# Minibinder substitutions against a winged helix-turn-helix transcriptional regulator

The target is a winged helix-turn-helix transcriptional regulator from Gammaproteobacteria.

Target sequence: MTLIDPAIEGVDGNSPNEMSTQLLTRTLIHAFYWMDDGLQHYMQDQAGFSLPRAQSMMMICIGDGICRQSDVAKYLRITKQAVRQSVKELEAKGLVVIDPDPEDGRQKVLRFTDKGEEMRQVARFGLERLEQLLEQRIGQKNMRDLQRTLDMDWGSAPNAVDLRRGDNL

Starting binder sequence: SEEEERRKQFREVLKLVRKLIRYYRKRIAGAKDAKEREKIRKKLNDKKDAMNKEYQKLEGDDLPGLIEFMKKLMKS

Here is the predicted structure of the unmutated complex.
């Protein structure tokens, strides 16, 4: 299902049926881009700057408590080198620091600076405004149902055995 | 202009956010044990939640009202 822009309402109601058969993965990607684009516009308008998507995803990881660079790489499914590059860029912007892990001084963890925490709060303002706007556009019931479905336990990512169908002849 | 005044008001909001964060992070760093640390962290999160709820109630528009709310929130 493709996100509906109100400006394209004029498309023939019988013709858009082909749009309603799009794979869920494509629809989720478009929904993410809608949210990310909206957040970038908000951040630029309110705070006078925005973060590239790779850096935004890094900030989300750290905010969720995924603070070791190797764990970030696993979570985001990117290389350790890509993580180090994004961390370097965030450090240069004064948003994060690398500190010894207080529980294991040999390990390093990513932490937010005060500026990084401030930026997270601005991002939260923006994301919640976007959700309120989306609710206004699609209605409270649809918004609630969407959030409920996304919050359900989808289980572990399927492996090849999970996906295989066959008659065990 | 109205846009310039609005940006000035939002910078005031950001100053209050920074003040809230700095205050609570200092208290967390000074906590005597993990239980007190988590109790203080919950207070910070509750205030962040209240601030966000008020911002959305004001539809991101009445920044003077949000500033007044945040000043009161920081005194409690």
């Amino acid at each position: 299902m493709t996100l509906i822009d109100p400006a394209i309402e004029g498309v023939d109601g019988n013709s858009p049926n082909e749009m309603s058969t799009q794979l869920l993965t494509r629809t989720l990607i478009h929904a993410f881009y809608w949210m990310d684009d909206g957040l970038q516009h908000y951040m630029q308008d309110q705070a006078g700057f925005s973060l590239p998507r790779a850096q935004s995803m890094m900030m989300i990881c750290i905010g969720d408590g995924i603070c070791r660079q190797s764990d970030v790489a696993k979570y985001l499914r990117i290389t350790k080198q890509a993580v180090r590059q994004s961390v370097k860029e965030l450090e240069a912007k004064g948003l994060v620091v690398i500190d010894p892990d207080p529980e294991d001084g040999r390990q390093k963890v990513l932490r937010f600076t005060d500026k990084g925490e401030e930026m997270r709060q601005v991002a939260r303002f923006g994301l919640e405004r976007l959700e309120q706007l989306l609710e206004q556009r699609i209605g409270q019931k649809n918004m609630r149902d969407l959030q409920r479905t996304l919050d359900m336990d989808w289980g572990s990512a399927p492996n090849a055995v999970d996906l295989r169908r066959g008659d065990n002849l | 202009s109205e846009e310039e005044e609005r940006r000035k008001q939002f910078r005031e909001v950001l100053k209050l956010v920074r003040k809230l964060i700095r205050y609570y992070r200092k208290r967390i760093a000074g906590a005597k044990d993990a239980k007190e640390r988590e109790k203080i962290r919950k207070k910070l999160n509750d205030k962040k939640d209240a601030m966000n709820k008020e911002y959305q109630k004001l539809e991101g528009d009445d920044l003077p009202g949000l500033i007044e709310f945040m000043k009161k929130l920081m005194k409690s």

All structures and binding outcomes here are computational estimates, and none has been measured.

## F10->A/Y55->S

The F10->A/Y55->S mutant scores far below the starting design, the initial baseline. Binder F10, in helix 1, rests against target Q46 and V122, while Y55, in helix 2, hydrogen-bonds to target Y42 and lies against F125 and R129. The mutant cannot be placed reliably, plausibly because small side chains leave these surfaces uncovered.

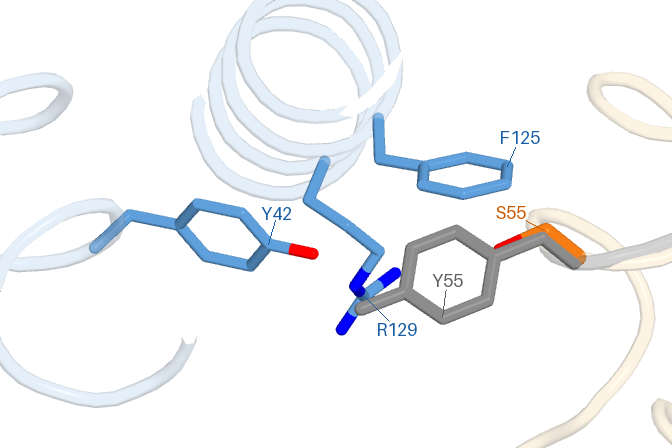
Y55->S laid onto the baseline pose, with the old side chain gray, the new one orange and target Y42, F125 and R129 blue. In every panel, a dashed line is a polar contact in that particular model; the text goes by what most predictions agree on, which may be fewer bonds.

## K48->A

K48->A is predicted to diminish binding. The helix 2 lysine lies near target R120, so removing it might be expected to ease repulsion. The mutant has no dependable pose, however, and the contacts do not explain the loss.

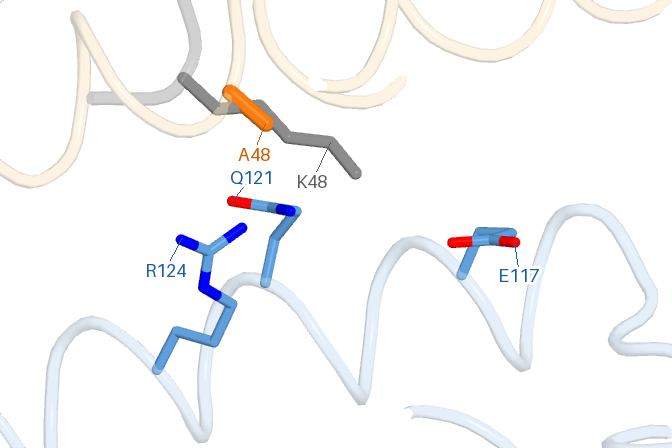
K48->A with target E117, Q121 and R124.

## M51->L

M51->L scores about level with the baseline and is not kept. Both side chains reach from helix 2 to target Q121 and F125, suggesting that either hydrophobic shape serves. Binder F10 also gains contact with target F125, without evident benefit.

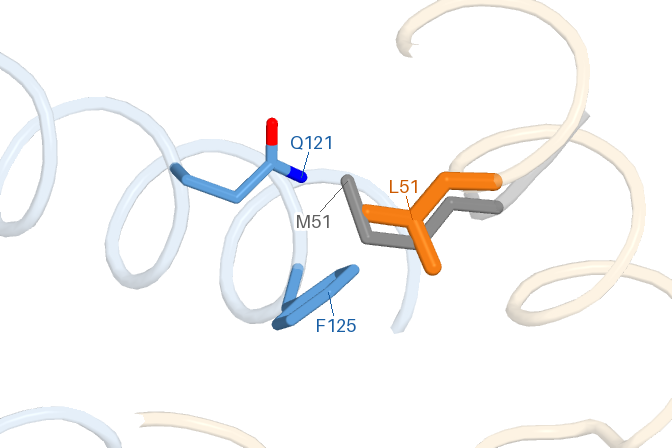
M51->L beside target Q121 and F125.

## R22->N

With R22->N, the modelled interaction gets much weaker. The helix 1 arginine only grazes target D114, yet the mutant's placement is uncertain. Direct contact explains little, although a positive charge near this acidic stretch may matter, and asparagine is also a poorer helix former.

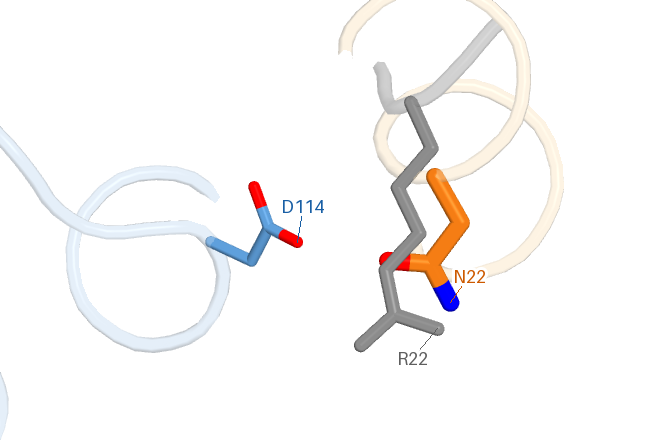
R22->N near target D114.

## V17->L/R25->H

V17->L/R25->H is predicted to boost binding and becomes the baseline. Both sites are in helix 1. Leucine keeps valine's contacts with target E118 and Q121. Binder R25 forms salt bridges with target D114 and E117 and hydrogen bonds to the backbone of F112 and T113, but sits near the target's positive R111. Histidine hydrogen-bonds to target D114 and nestles against E117.

Elsewhere, binder R18 gains packing against target E118, and binder M51 loses its contacts. Less repulsion or fuller packing could account for the gain, but neither substitution is isolated.

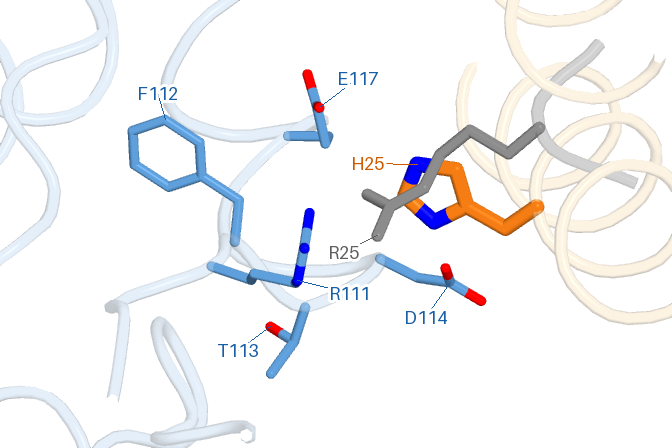
R25->H with target R111, F112, T113, D114 and E117.

## F10->Q/D49->S/E59->D

The predicted effect of F10->Q/D49->S/E59->D is negative. Glutamine meets target F125 instead of Q46 and V122, serine gives up a helix 2 salt bridge to target R124, and binder loop residue 59 loses its backbone hydrogen bond to target R129. The binder shifts, and its L17 and I21 shed contacts. A new salt bridge from binder R6 to target E128 and new packing by binder V13 apparently fail to compensate.

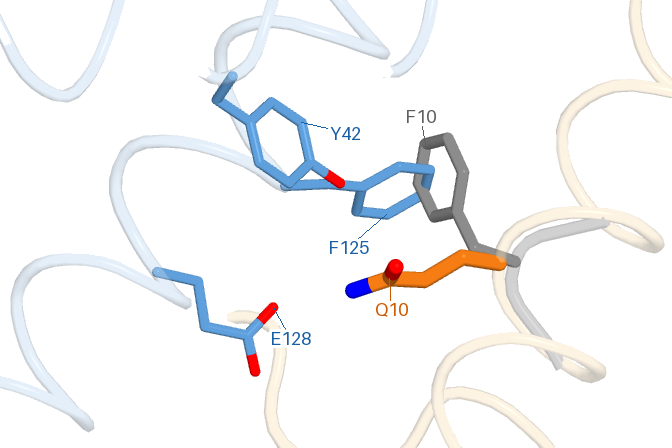
F10->Q, with the old binder laid onto the new pose, near target Y42, F125 and E128.

## F10->Y/L14->Y/Q56->R

F10->Y/L14->Y/Q56->R scores far below the baseline. Before substitution, binder F10 touches target Q46 and V122, binder L14 in helix 1 touches target E118, and binder Q56 in helix 2 meets target E128 and Q132. Every replacement is larger, so crowding is possible, but there is no trustworthy pose to confirm it.

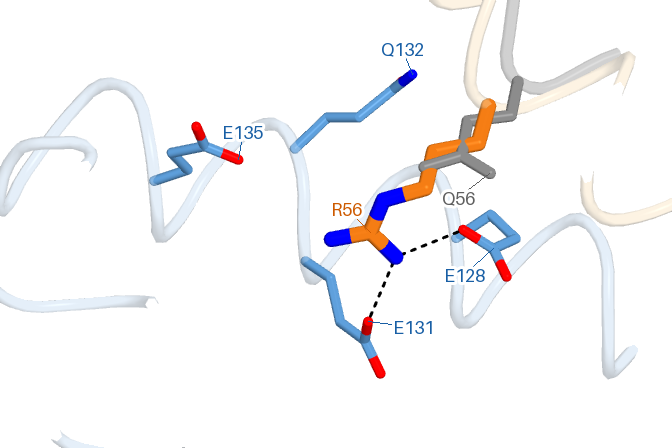
Q56->R with target E128, E131, Q132 and E135.

## L17->Q/L66->F

L17->Q/L66->F is predicted to diminish binding sharply and yields no clear binding position. Binder L17 lies against target E118 and Q121, whereas binder L66, in helix 3, has no lasting target contact. Polar glutamine may suit the carbon portions of those side chains poorly, or phenylalanine may disturb the binder's own fold.

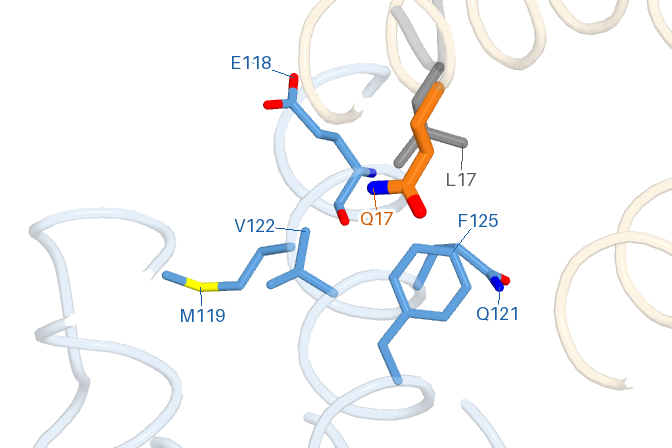
L17->Q laid onto the baseline pose, with target E118, M119, Q121, V122 and F125.

## I21->K/N52->D/Q56->Y

The modelled interaction gets far weaker with I21->K/N52->D/Q56->Y. In the baseline, binder I21 in helix 1 covers target D114, E117 and E118, while N52 and Q56 in helix 2 face target R124, E128 and Q132. The mutant's pose is unresolved. Lysine may sacrifice nonpolar packing despite its complementary charge, and aspartate may repel target E128, but the tyrosine could equally contribute.

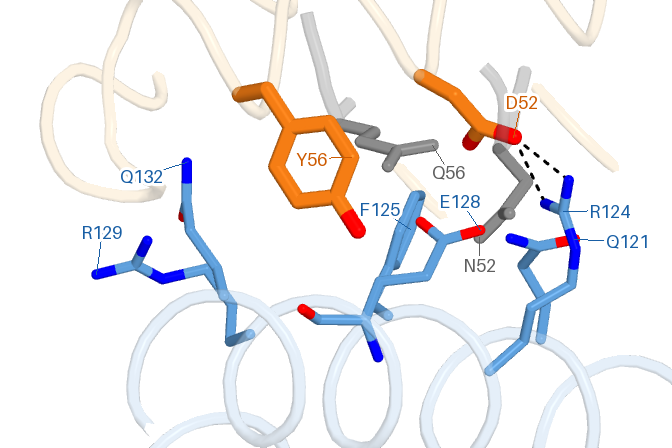
N52->D and Q56->Y with target Q121, R124, F125, E128, R129 and Q132.

## F10->Y/I21->V/N52->I

F10->Y/I21->V/N52->I has a strongly negative predicted effect. It adds a hydroxyl near target Q46 and V122, shortens the side chain covering target D114, E117 and E118, and removes a polar amide beside target R124. No reliable complex emerges. Both mutants containing F10->Y fare poorly, though neither tests it alone.

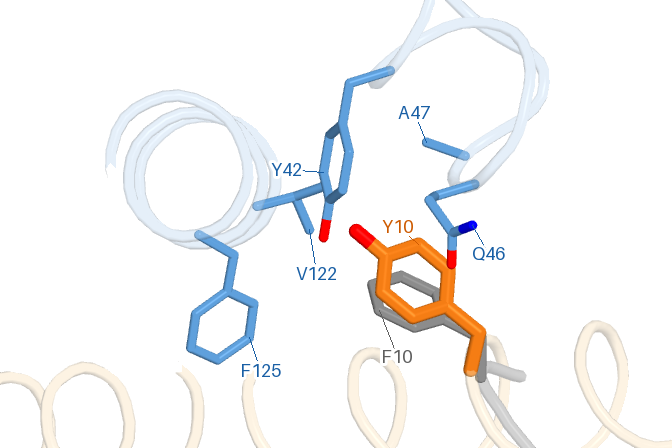
F10->Y laid onto the baseline pose, with target Y42, Q46, A47, V122 and F125.

## K48->A with L17 and H25 in place

K48->A now scores far above the baseline and is carried forward. Here the lysine forms a salt bridge with target E117 and touches Q121, but remains near R120. Alanine keeps only the Q121 contact. Binder Y55 gains a backbone hydrogen bond to target R129 as binder E59 loses one, and binder L17 and N52 lose contact with target E118 and R124, respectively.

Removing bulk and charge near target R120 may outweigh the lost salt bridge. Because the same substitution is unfavorable in the starting design, any such benefit appears to depend on binder L17, H25 or both.

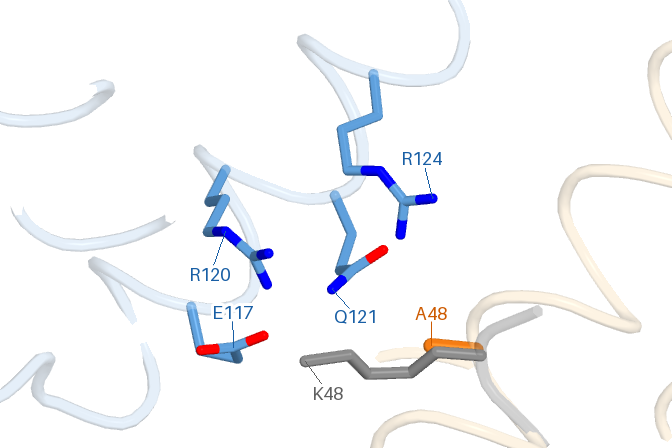
K48->A with target E117, R120, Q121 and R124.

## L44->M

L44->M leaves predicted binding essentially unchanged, and the baseline stays. The helix 2 leucine has no persistent target contact, whereas methionine reaches target E117. This touch between a nonpolar side chain and an acidic one seems to add little.

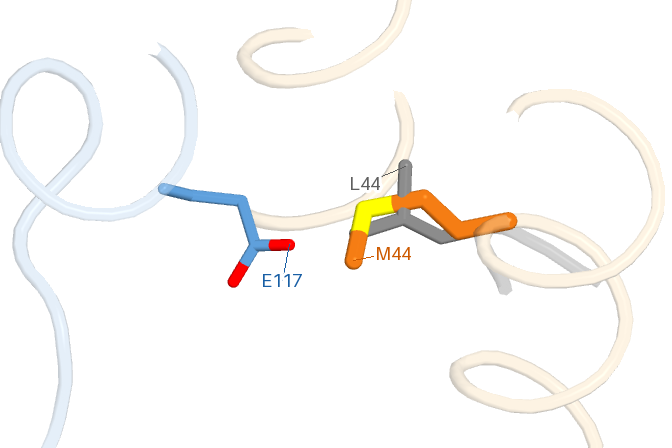
L44->M beside target E117.

## N52->F

The N52->F mutant scores below the baseline. Asparagine here touches target F125 and hydrogen-bonds to E128. Phenylalanine spreads across target R124, F125 and E128 but cannot make that bond. Binder Y55 also loses its hydrogen bonds to target Y42 and R129, as does binder Q56 to the backbone of target F125. Extra packing, including by binder F10, L17 and Y55, apparently does not repay these polar losses.

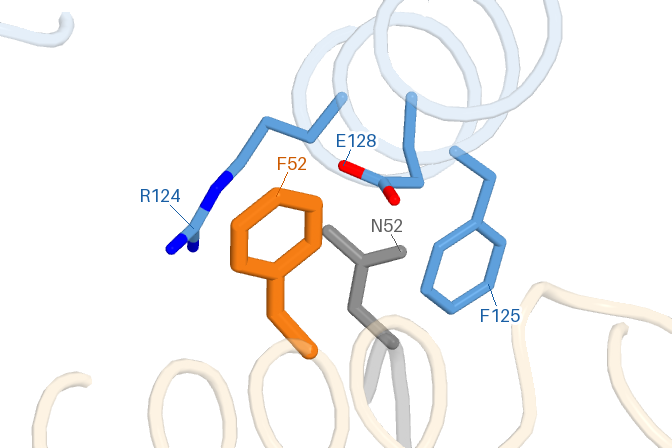
N52->F with target R124, F125 and E128.

## L44->M/N52->F

Combining L44->M/N52->F makes the modelled interaction much weaker. Binder F52 covers the same residues, and binder Y55 again loses its hydrogen bonds. Methionine now makes no stable contact, binder H25 loses its packing with target E117, and binder A34 and E38 meet target P102. Methionine thus appears neutral alone but costly alongside phenylalanine.

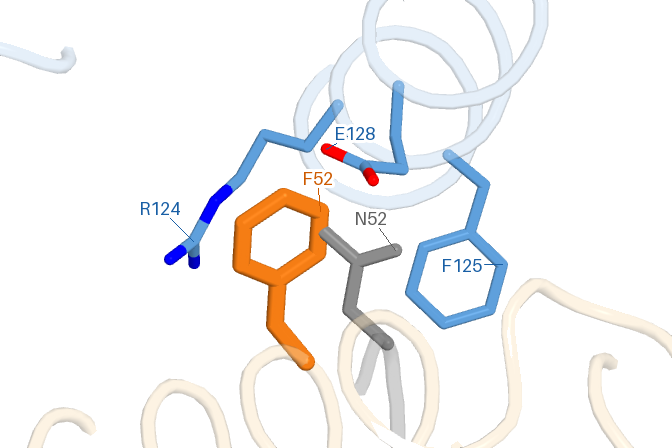
N52->F in the double mutant, with target R124, F125 and E128.

## H25->D/Y55->W

H25->D/Y55->W is predicted to diminish binding greatly, leaving no well-defined pose. Aspartate puts a negative charge where histidine meets target D114 and E117, which probably causes repulsion. Tryptophan is bulkier beside target F125 and R129 and lacks tyrosine's hydroxyl for bonding to target Y42. Either change could be responsible.

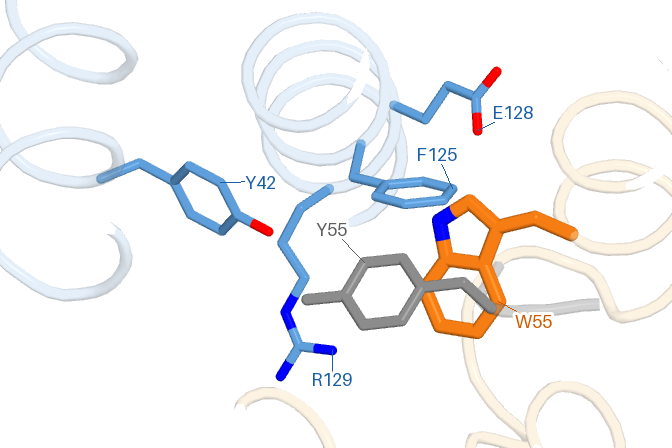
Y55->W with target Y42, F125, E128 and R129.

## L44->M/N45->D/N52->F

For L44->M/N45->D/N52->F, the predicted effect is negative. Binder F52 again lies across target R124, F125 and E128 while binder Y55 loses its hydrogen bonds, and methionine only brushes target E117. The loss is smaller than for L44->M/N52->F, suggesting that N45->D helps. Direct contacts do not show why, since neither residue at this helix 2 position consistently reaches the target.

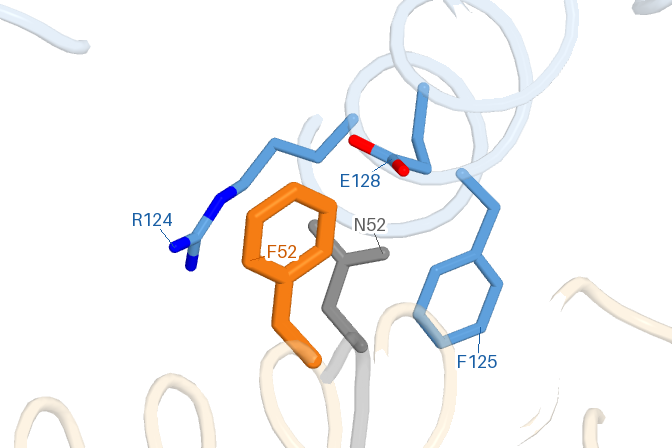
N52->F in the triple mutant, with target R124, F125 and E128.

## L16->F/R22->K/N45->D

L16->F/R22->K/N45->D scores above the baseline and replaces it. In helix 1, position 16 stays off the interface, and lysine preserves arginine's charge and glancing contact with target D114. Unlike the asparagine, binder D45 engages the target, forming a salt bridge with R120, a hydrogen bond with Q121 and a contact with R124, despite the nearby E117.

Binder F10 and L17 gain contact with target F125, and the backbone of binder A34 bonds to target E103. Binder Y55 loses its hydrogen bonds and its packing with target F125. The aspartate offers the most visible explanation, but its contribution is not isolated here.

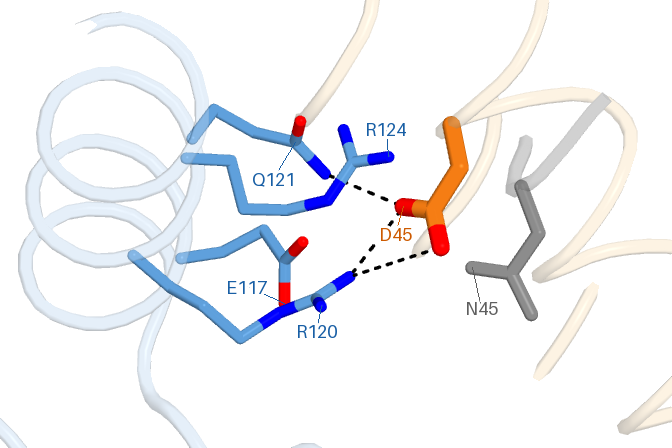
N45->D with target E117, R120, Q121 and R124.

## H25->R/D45->N/A48->K

H25->R/D45->N/A48->K, which restores three starting residues, scores far below the baseline. Arginine regains salt bridges to target D114 and E117, and lysine pairs with target E117 while again approaching R120. Asparagine loses all of the aspartate's contacts. The binder moves, breaking the salt bridge from its R7 to target D45 and the contact of its L17 with target F125. The restored salt bridges seem to be worth less than the arrangement they displace.

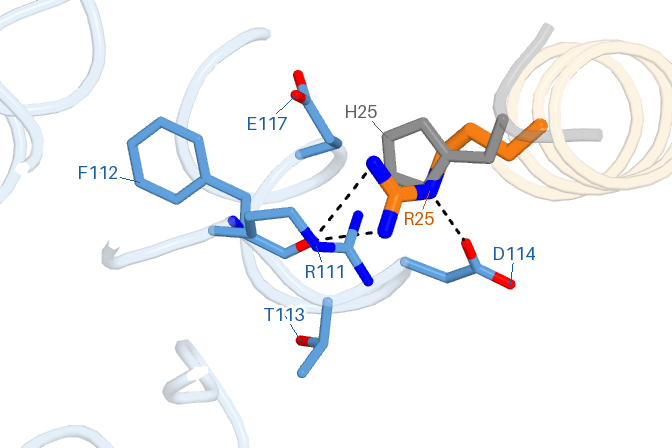
H25->R with target R111, F112, T113, D114 and E117.

## L16->F/V17->L/R22->K/R25->H/N45->D/K48->A

The best design carries these six substitutions, scores far above the starting binder and has a confidently predicted interface.

Final binder sequence: SEEEERRKQFREVLKFLRKLIKYYHKRIAGAKDAKEREKIRKKLDDKADAMNKEYQKLEGDDLPGLIEFMKKLMKS

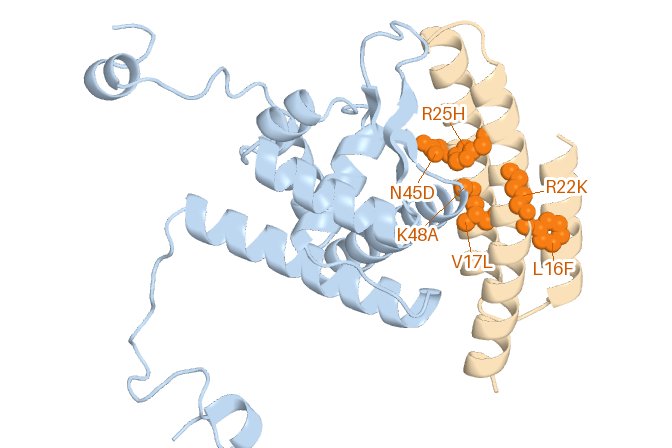
The final complex, with the target pale blue, the binder pale orange and side chains that differ from the start as orange spheres.

The predictions favor a binder whose first two helices lie against the target helix running from D114 to Q132. In helix 1, hydrophobic F10, L17 and I21 cover the target surface around E118, Q121, V122 and F125. Binder R7 and R18 add salt bridges to target D45 and E118. Histidine at binder position 25 hydrogen-bonds to target D114, and position 22 appears to prefer a long, positive side chain.

In helix 2, the predictions favor aspartate at 45 and a small residue at 48 opposite target R120 and Q121, with alanine's benefit seen only alongside binder L17 and H25. Binder D49 pairs with target R124, and binder R37 and R41 pair with target E103 and E117. Polar amides at binder 52 and 56 meet target F125 and Q132.

The clearest binder substitutions to avoid are R22->N and N52->F, each unfavorable alone. Replacing F10 or Y55, making position 17 or 21 polar, and placing an acid at 25 are also disfavored, though only tested in combinations, and Y55 is no longer a main contact in the final model. Extra packing or salt bridges do not reliably improve predicted binding when existing contacts are lost in exchange.